# Exploring nanobody mutations against a hemerythrin domain-containing protein

A phenylalanine on a helix, with two leucines and a tyrosine nearby, marks this site on the target, a hemerythrin domain-containing protein from Pseudomonadota. Beside it runs a helical strip of alanines bordered by charged residues.

Target sequence: MELSYNDCGCSAEAAHKNEEATPSAPRELIPFILDRYHAVHRRELPELARLANKVETVHAEHARCPRGLAQFLADLEAELETHMTKEEQVLFPLLLANGGGCAPLAIRRMRLEHEDHHKALGELVRLTNDFSPPEGACGGWRRLYAGCAKLKADLEAHIALENEVLFPAFE

Starting nanobody (VHH) sequence: DVQLQESGGGLVQAGGSLRLSCAASGSILDFYIVGWWRQAPGKEREFVARIIDGRFTKLADSVKGRFTISIDSAENTLALQMNRLKPEDTAVYYCFAKGAREYWGQGTQVTVSS

In silico complex, binder last:
Amino acid sequence: MELSYNDCGCSAEAAHKNEEATPSAPRELIPFILDRYHAVHRRELPELARLANKVETVHAEHARCPRGLAQFLADLEAELETHMTKEEQVLFPLLLANGGGCAPLAIRRMRLEHEDHHKALGELVRLTNDFSPPEGACGGWRRLYAGCAKLKADLEAHIALENEVLFPAFE
Amino acid sequence: DVQLQESGGGLVQAGGSLRLSCAASGSILDFYIVGWWRQAPGKEREFVARIIDGRFTKLADSVKGRFTISIDSAENTLALQMNRLKPEDTAVYYCFAKGAREYWGQGTQVTVSS
């Protein structure tokens, strides 16, 4: 089959809600994901990028300075924003309308993007030396690395919840 | 460092039941993902069950309808209730917890005889 994402009109407008048969698990799970993960990422990532810029500027001459971390976090923020917008505007409405249409194609796309996010988290570990601030690091540096560790744990749990609990029923 | 300790393994006849427990040195609720994996001799470690965010469960297809995963907040333990056991369930069962880092228990042997 050669039906592409664009050929099936995978947009919120192409979704037909089935008012009688929406599965209860997506009705509980999707609001939880939006609140616990999407909103949190949007709130926390800009703060981490700002803090990373400050740490890189203040400690530019330090041997252990996490050079490139601020740019990496800004890039991840942009990628996650695009990813989450696709889920919010296209995929989640399809799932709340009991799937069908282009839901399987959209899910496949999201799974591929999740693999890229896992790779990005590997780079985060490298840039922060496994979230290990150097001896004598200031409070801002320690808060930056603690926030990065939280981001990694949150994003991994977020992906697991989508890949393992939400998506399987609609593939 | 977090330490995980499994208990409740043993020898059981096919069709029987066992309940595995996993105690954590810190609060089990502090982990985003907790669960059970198993490894049969000569095979790779495989997923059995997990709880995400303390409330969303996933079980492997091979154990659905037979196994139940739960958190006992009062005892601070992760449990795996295993019913209608089959010889192919024979394995070392490992407790798994994930927050910023991954932690594994040492494993407990489950042997199901025919």

All structures and binding effects here are computed rather than measured, so read them as predictions. Numbering is sequential along each chain and follows no antibody scheme. Each candidate adds one mutation to the working design, the best binder so far, and is compared with it.

## Glutamate in place of Tyr32

What does glutamate do in place of Tyr32, in the binder's CDR1 loop?

Prediction: The mutation is predicted to weaken binding. Tyrosine rests on the target's Ala153 and Ala157 and hydrogen-bonds to Asp154, whereas the candidate has no reliable placement. A negative charge beside that aspartate may be unfavorable.

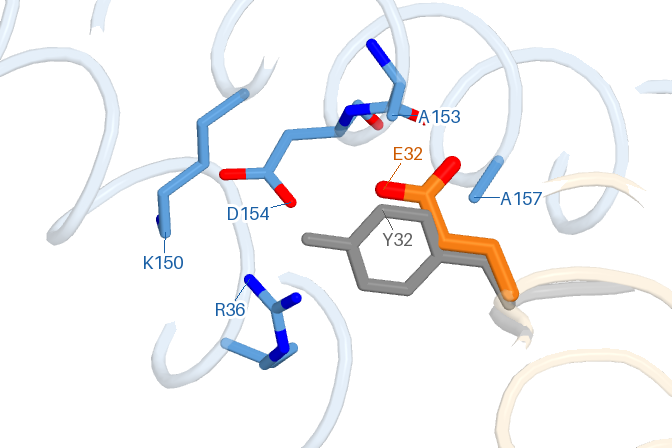
Glutamate (orange) in place of Tyr32 (gray), overlaid on the earlier pose, with target Ala153, Asp154 and Ala157 in blue. The close-ups each come from a single predicted structure, whose polar contacts are dashed; a bond that most other predictions lack is treated as absent in the text.

## Phenylalanine in place of Tyr32

What about phenylalanine in place of the binder's Tyr32?

Prediction: This candidate is predicted to bind worse. It keeps the ring but lacks the hydroxyl that bonds to target Asp154, and its docking is uncertain. The ring's bulk may be a poor fit without that bond to compensate.

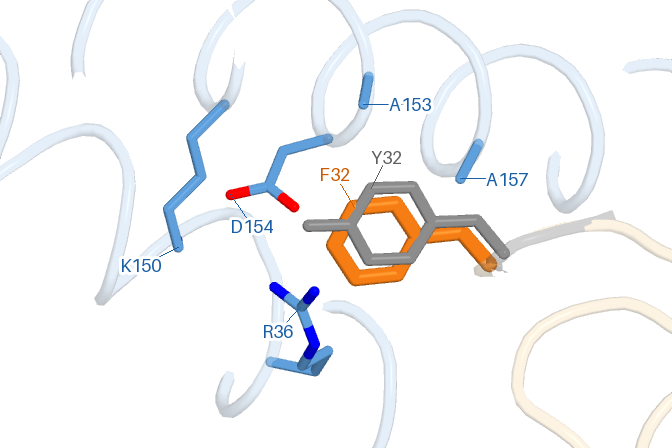
Phenylalanine in place of Tyr32, with target Ala153, Asp154 and Ala157.

## Leucine in place of Asp53

How does leucine fare in place of Asp53, in the binder's CDR2?

Prediction: The predicted effect is negative. Aspartate lies against the target's Phe32 and Tyr37 and hydrogen-bonds to the latter. Leucine's side chain cannot make that bond, which may be why no convincing complex emerges.

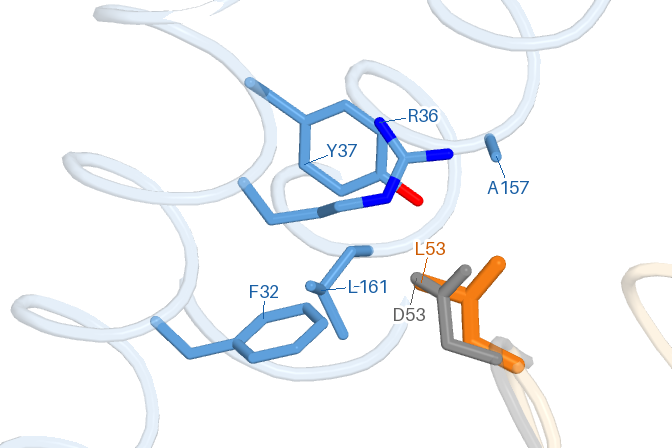
Leucine in place of Asp53, with target Phe32, Arg36 and Tyr37.

## Proline in place of Asp53

What follows from proline in place of the binder's Asp53?

Prediction: Proline is predicted to be harmful. It offers no side-chain partner for target Tyr37 and restricts the loop's backbone. Either could explain the poorly defined pose.

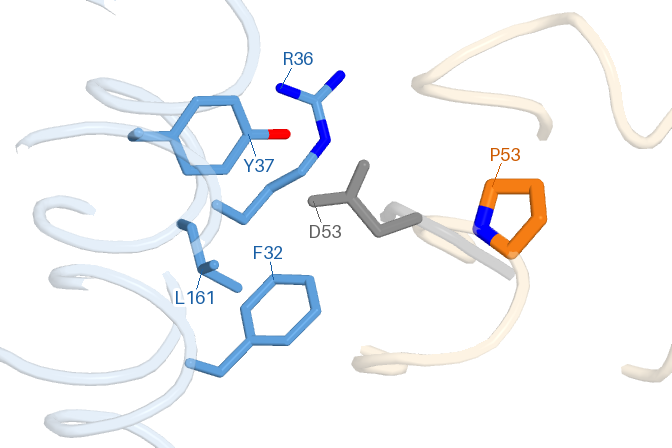
Proline in place of Asp53, overlaid on the earlier pose, with target Phe32 and Tyr37.

## Arginine in place of Lys58

Does arginine in place of Lys58, in the binder's CDR2, make a difference?

Prediction: It is predicted to be harmless but no real gain, so lysine stays. Lysine touches target Glu164 and hydrogen-bonds to its backbone, while arginine keeps only the touch. The pose shifts and binder Arg55 loses its salt bridge to target Glu28, apparently at little cost.

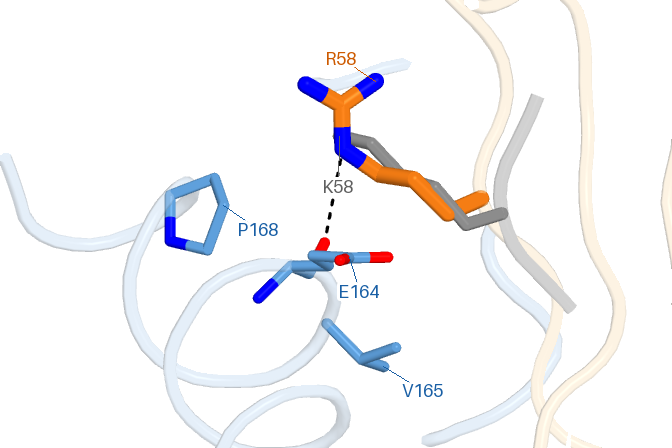
Arginine in place of Lys58, with target Glu164, Val165 and Pro168.

## Glutamate in place of Asp53

How does the binder respond to glutamate in place of Asp53?

Prediction: It is predicted to bind worse. The charge is unchanged, yet the fit against target Phe32 and Tyr37 gives way to an uncertain pose. An extra methylene may carry the carboxylate past its hydrogen-bonding position.

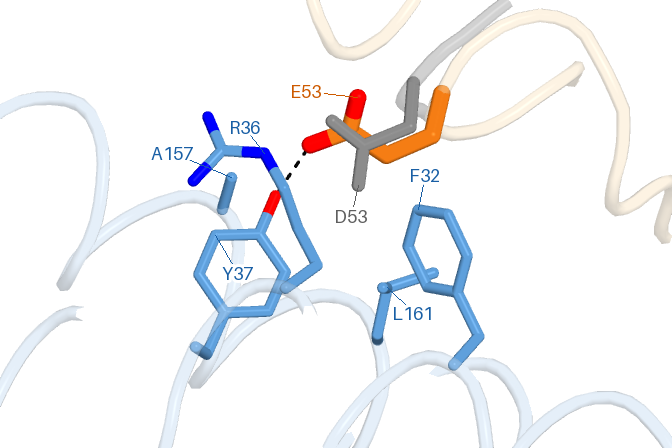
Glutamate in place of Asp53, with target Phe32, Arg36 and Tyr37.

## Valine in place of Phe56

What happens with valine in place of Phe56, in the binder's CDR2?

Prediction: Valine is predicted to weaken binding. Phenylalanine covers a hydrophobic patch formed by the target's Leu29, Phe32 and Leu161. Valine is probably too short to span it, and the candidate cannot be placed dependably.

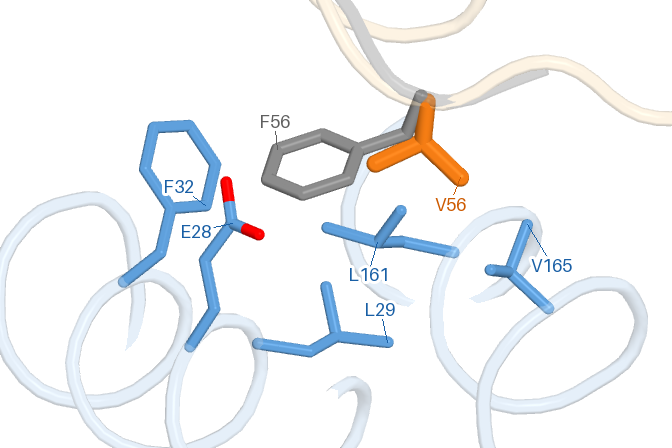
Valine in place of Phe56, overlaid on the earlier pose, with target Leu29, Phe32 and Leu161.

## Tyrosine in place of Lys58

What is the effect of tyrosine in place of the binder's Lys58?

Prediction: The predicted effect is negative. Lysine reaches target Glu164, but with tyrosine the binding mode is unclear. Since arginine is tolerated, this acidic spot seems to prefer a flexible, positive side chain.

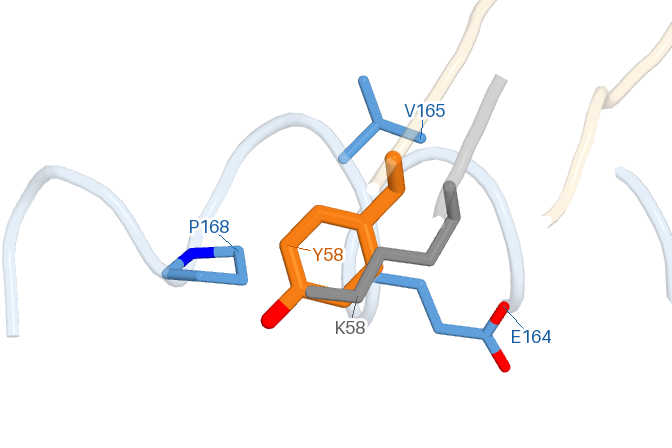
Tyrosine in place of Lys58, with target Glu164, Val165 and Pro168.

## Tryptophan in place of Phe56

How does tryptophan fare in place of the binder's Phe56?

Prediction: Tryptophan is predicted to strengthen binding, and it joins the working design. It keeps the contacts with target Leu29, Phe32 and Leu161 and also reaches Glu28. Together with the valine result, this suggests that the patch rewards a broad aromatic surface.

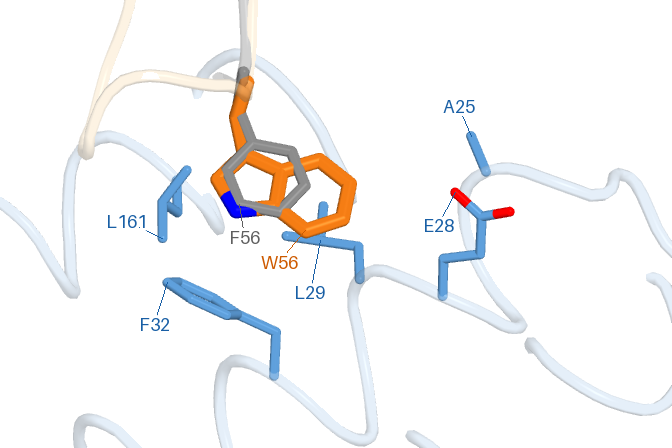
Tryptophan in place of Phe56, with target Glu28, Leu29, Phe32 and Leu161.

## Alanine in place of Tyr32

What does alanine do in place of the binder's Tyr32?

Prediction: The candidate is predicted to bind far better and becomes the working design. Tyrosine by now rests only on target Ala153, and alanine merely grazes Ala157. The gains lie elsewhere: binder Ile33 meets target Ala157, binder Ala100 meets target Ala149, and binder Arg101 hydrogen-bonds to the backbone of target Asp130. A very small residue may let the loops settle closer, as glutamate and phenylalanine would not.

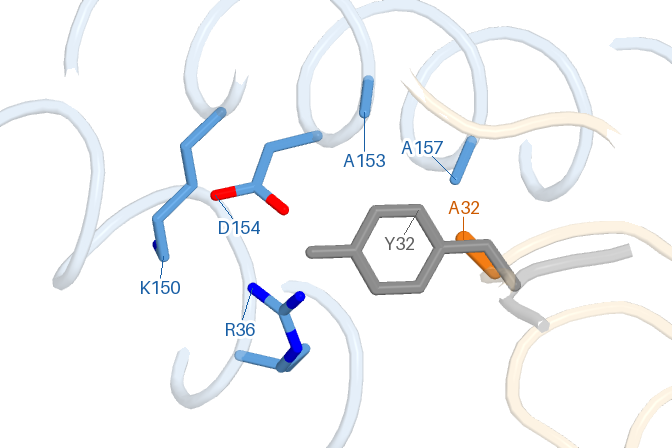
Alanine in place of Tyr32, with target Ala153, Asp154 and Ala157.

## Leucine in place of Ala100

What about leucine in place of Ala100, in the binder's CDR3?

Prediction: The mutation is predicted to be harmful. Alanine touches target Ala149, and its backbone hydrogen-bonds to target Lys152. Leucine meets target Lys150 instead, in a shifted pose that brings binder Lys98 near the like charge of Lys152. The larger side chain seems to displace this binder.

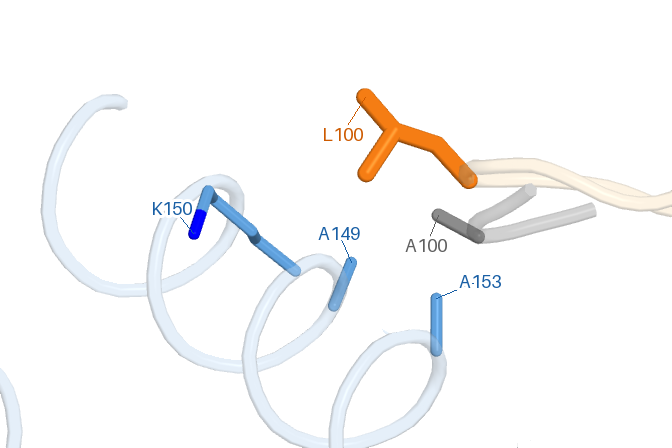
Leucine in place of Ala100, with the old binder overlaid on the new pose and target Ala149, Lys150 and Ala153.

## Tyrosine in place of Asp53

How does the working design respond to tyrosine in place of Asp53?

Prediction: It is predicted to bind far worse. A ring could in principle stack with target Phe32 or Tyr37, but no trustworthy arrangement replaces aspartate's hydrogen-bonded fit. Tyrosine is probably too bulky here.

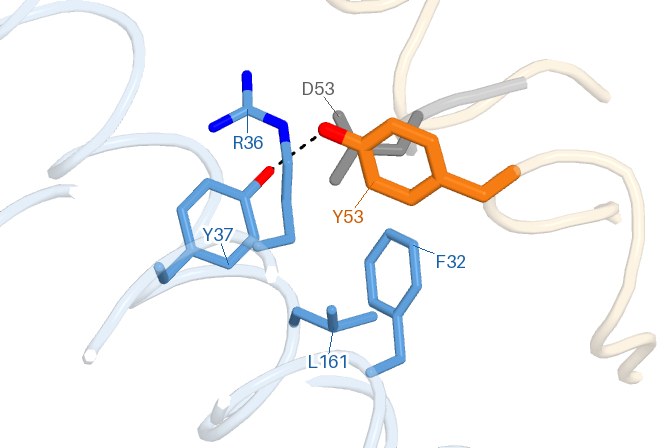
Tyrosine in place of Asp53, with target Phe32, Arg36 and Tyr37.

## Leucine in place of Arg55

What follows from leucine in place of Arg55, in the binder's CDR2?

Prediction: The predicted effect is strongly negative. Arginine only brushes target Glu28 and Phe32 in the working design, yet leucine leaves the pose in doubt. Such light contacts do not explain the loss, though longer-range attraction to Glu28 may matter.

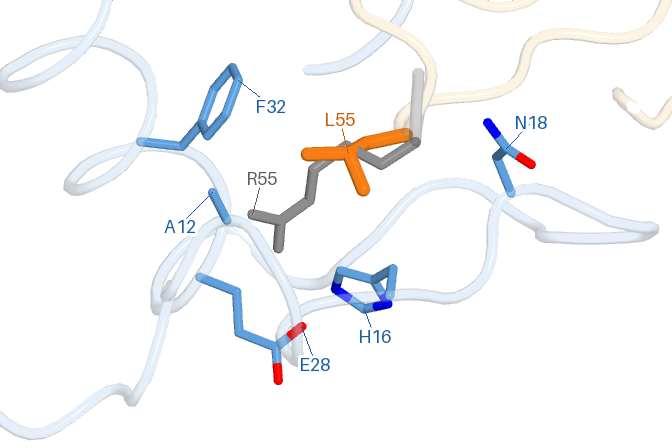
Leucine in place of Arg55, with target Glu28 and Phe32.

## Proline in place of Asp53, alongside Ala32 and Trp56

What does proline do in place of Asp53 now that the binder carries Ala32 and Trp56?

Prediction: It is predicted to be very harmful. Aspartate still touches target Phe32 and bonds to Tyr37, and proline again yields no clear pose. Gains elsewhere do not appear to make that interaction dispensable.

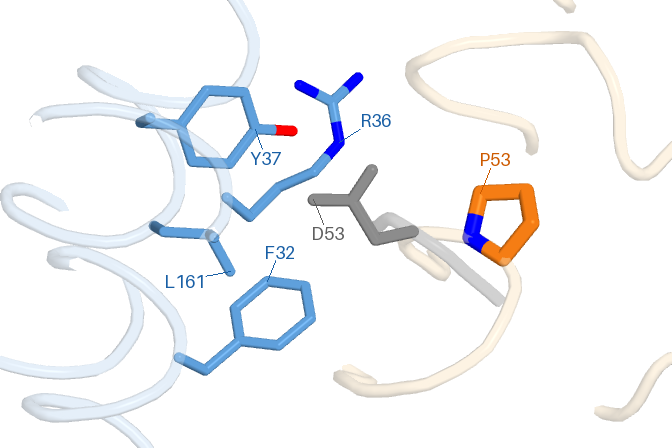
Proline in place of Asp53, overlaid on the earlier pose, with target Phe32 and Tyr37.

## Valine in place of Ile33

Does valine in place of Ile33, in the binder's CDR1, make a difference?

Prediction: Valine is predicted to weaken binding greatly. One carbon shorter, it loses isoleucine's steady contact with target Ala157, which binder Ile52 now touches. Binder Asp53 gains a salt bridge to target Arg36 but stops resting against Tyr37. That rearrangement may cost more than the missing carbon itself.

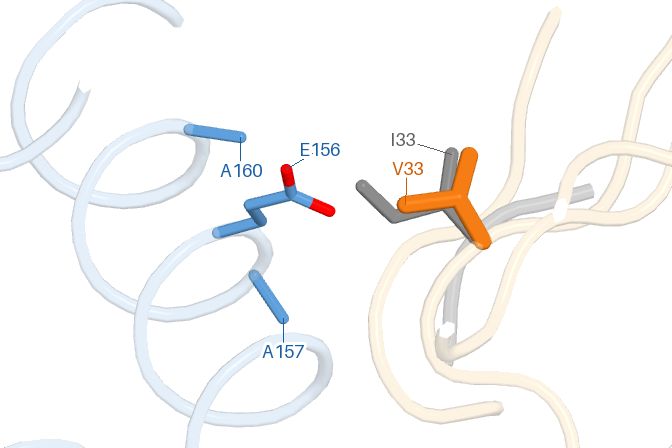
Valine in place of Ile33, with target Glu156, Ala157 and Ala160.

## Lysine in place of Asp53

What happens with lysine in place of the binder's Asp53?

Prediction: This candidate is predicted to bind much worse. The short acid that bonds to target Tyr37 becomes a long, positive chain, and the docking turns unreliable. Repulsion from target Arg36 may add to the misfit.

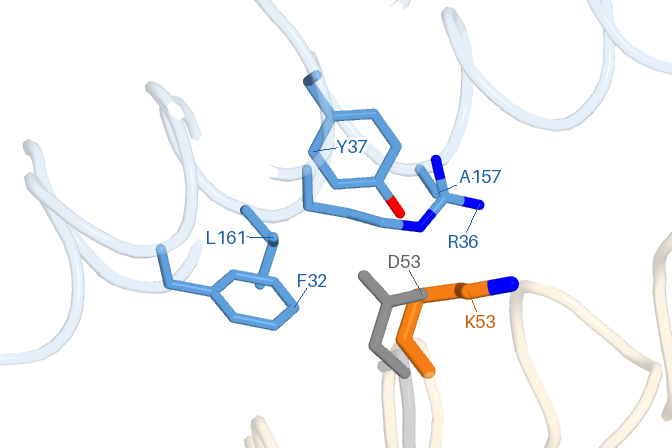
Lysine in place of Asp53, with target Phe32, Arg36 and Tyr37.

## Isoleucine in place of Arg50

What is the effect of isoleucine in place of Arg50, in the binder's CDR2?

Prediction: The predicted effect is positive, and the working design takes on Ile50. Arginine forms a salt bridge with target Glu164, whereas isoleucine makes no lasting target contact, so the contacts do not explain the gain. Perhaps burying arginine's charge costs more than the bridge repays.

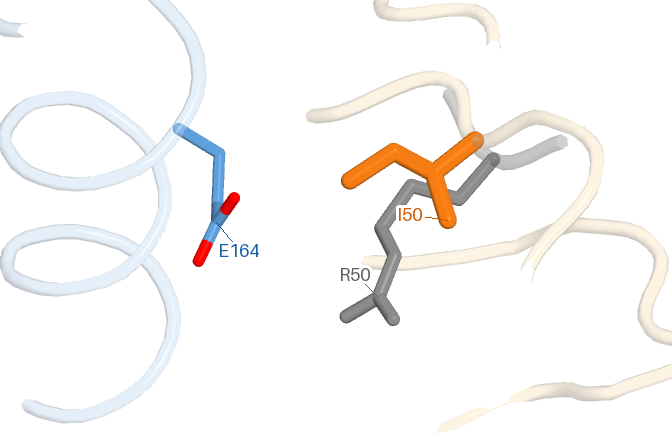
Isoleucine in place of Arg50, with target Glu164.

## Leucine in place of Ala100, alongside Ile50

How does leucine fare in place of Ala100 now that the binder carries Ile50?

Prediction: It is predicted to be helpful and is kept. Leucine retains the contact with target Ala149 and lies against Phe131 and Lys152, though the backbone hydrogen bond goes. The added hydrophobic contact seems to outweigh that loss, binder Ile33 leaving target Ala157, and binder Lys98 nearing target Lys152. Only Ile50 distinguishes this from the earlier Leu100 candidate, so it may permit a pose in which leucine fits.

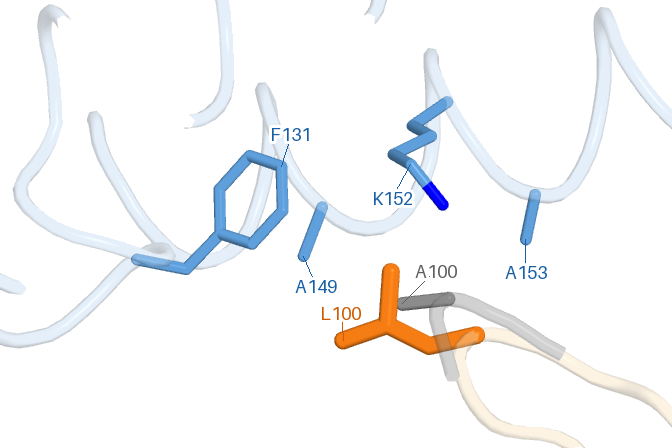
Leucine in place of Ala100, with target Phe131, Ala149 and Lys152.

## What does this target want from a binder?

The best design overall carries Ala32, Ile50, Trp56 and Leu100, and is predicted to bind far better than the starting nanobody.

Final sequence: DVQLQESGGGLVQAGGSLRLSCAASGSILDFAIVGWWRQAPGKEREFVAIIIDGRWTKLADSVKGRFTISIDSAENTLALQMNRLKPEDTAVYYCFAKGLREYWGQGTQVTVSS

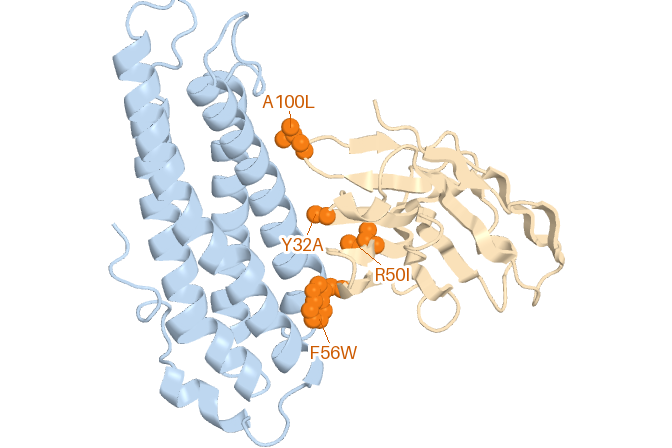
The final complex, with the target pale blue, the binder pale orange and the mutated side chains as orange spheres.

The predictions favor an interface centered on CDR2. A large aromatic at binder position 56 covers target Leu29, Phe32 and Leu161, while binder Ile52 lies on target Ala160 and Leu161. Position 53 calls for aspartate, short and able to hydrogen-bond to target Tyr37. Every replacement tried there is predicted to weaken binding, even glutamate.

Around this core, they favor positive binder residues facing target acids: Lys58 with Glu164, Lys98 with Glu156 and Arg101 with Asp130. Not every salt bridge earns its place, since isoleucine is preferred to arginine at binder position 50. Along the target's alanine-rich helix, they favor a tiny side chain at binder position 32 and, once Ile50 is present, leucine at 100.

The binder changes to avoid, on these predictions, are shrinking position 33 or 56 to valine, and putting leucine in place of Arg55 or tyrosine in place of Lys58.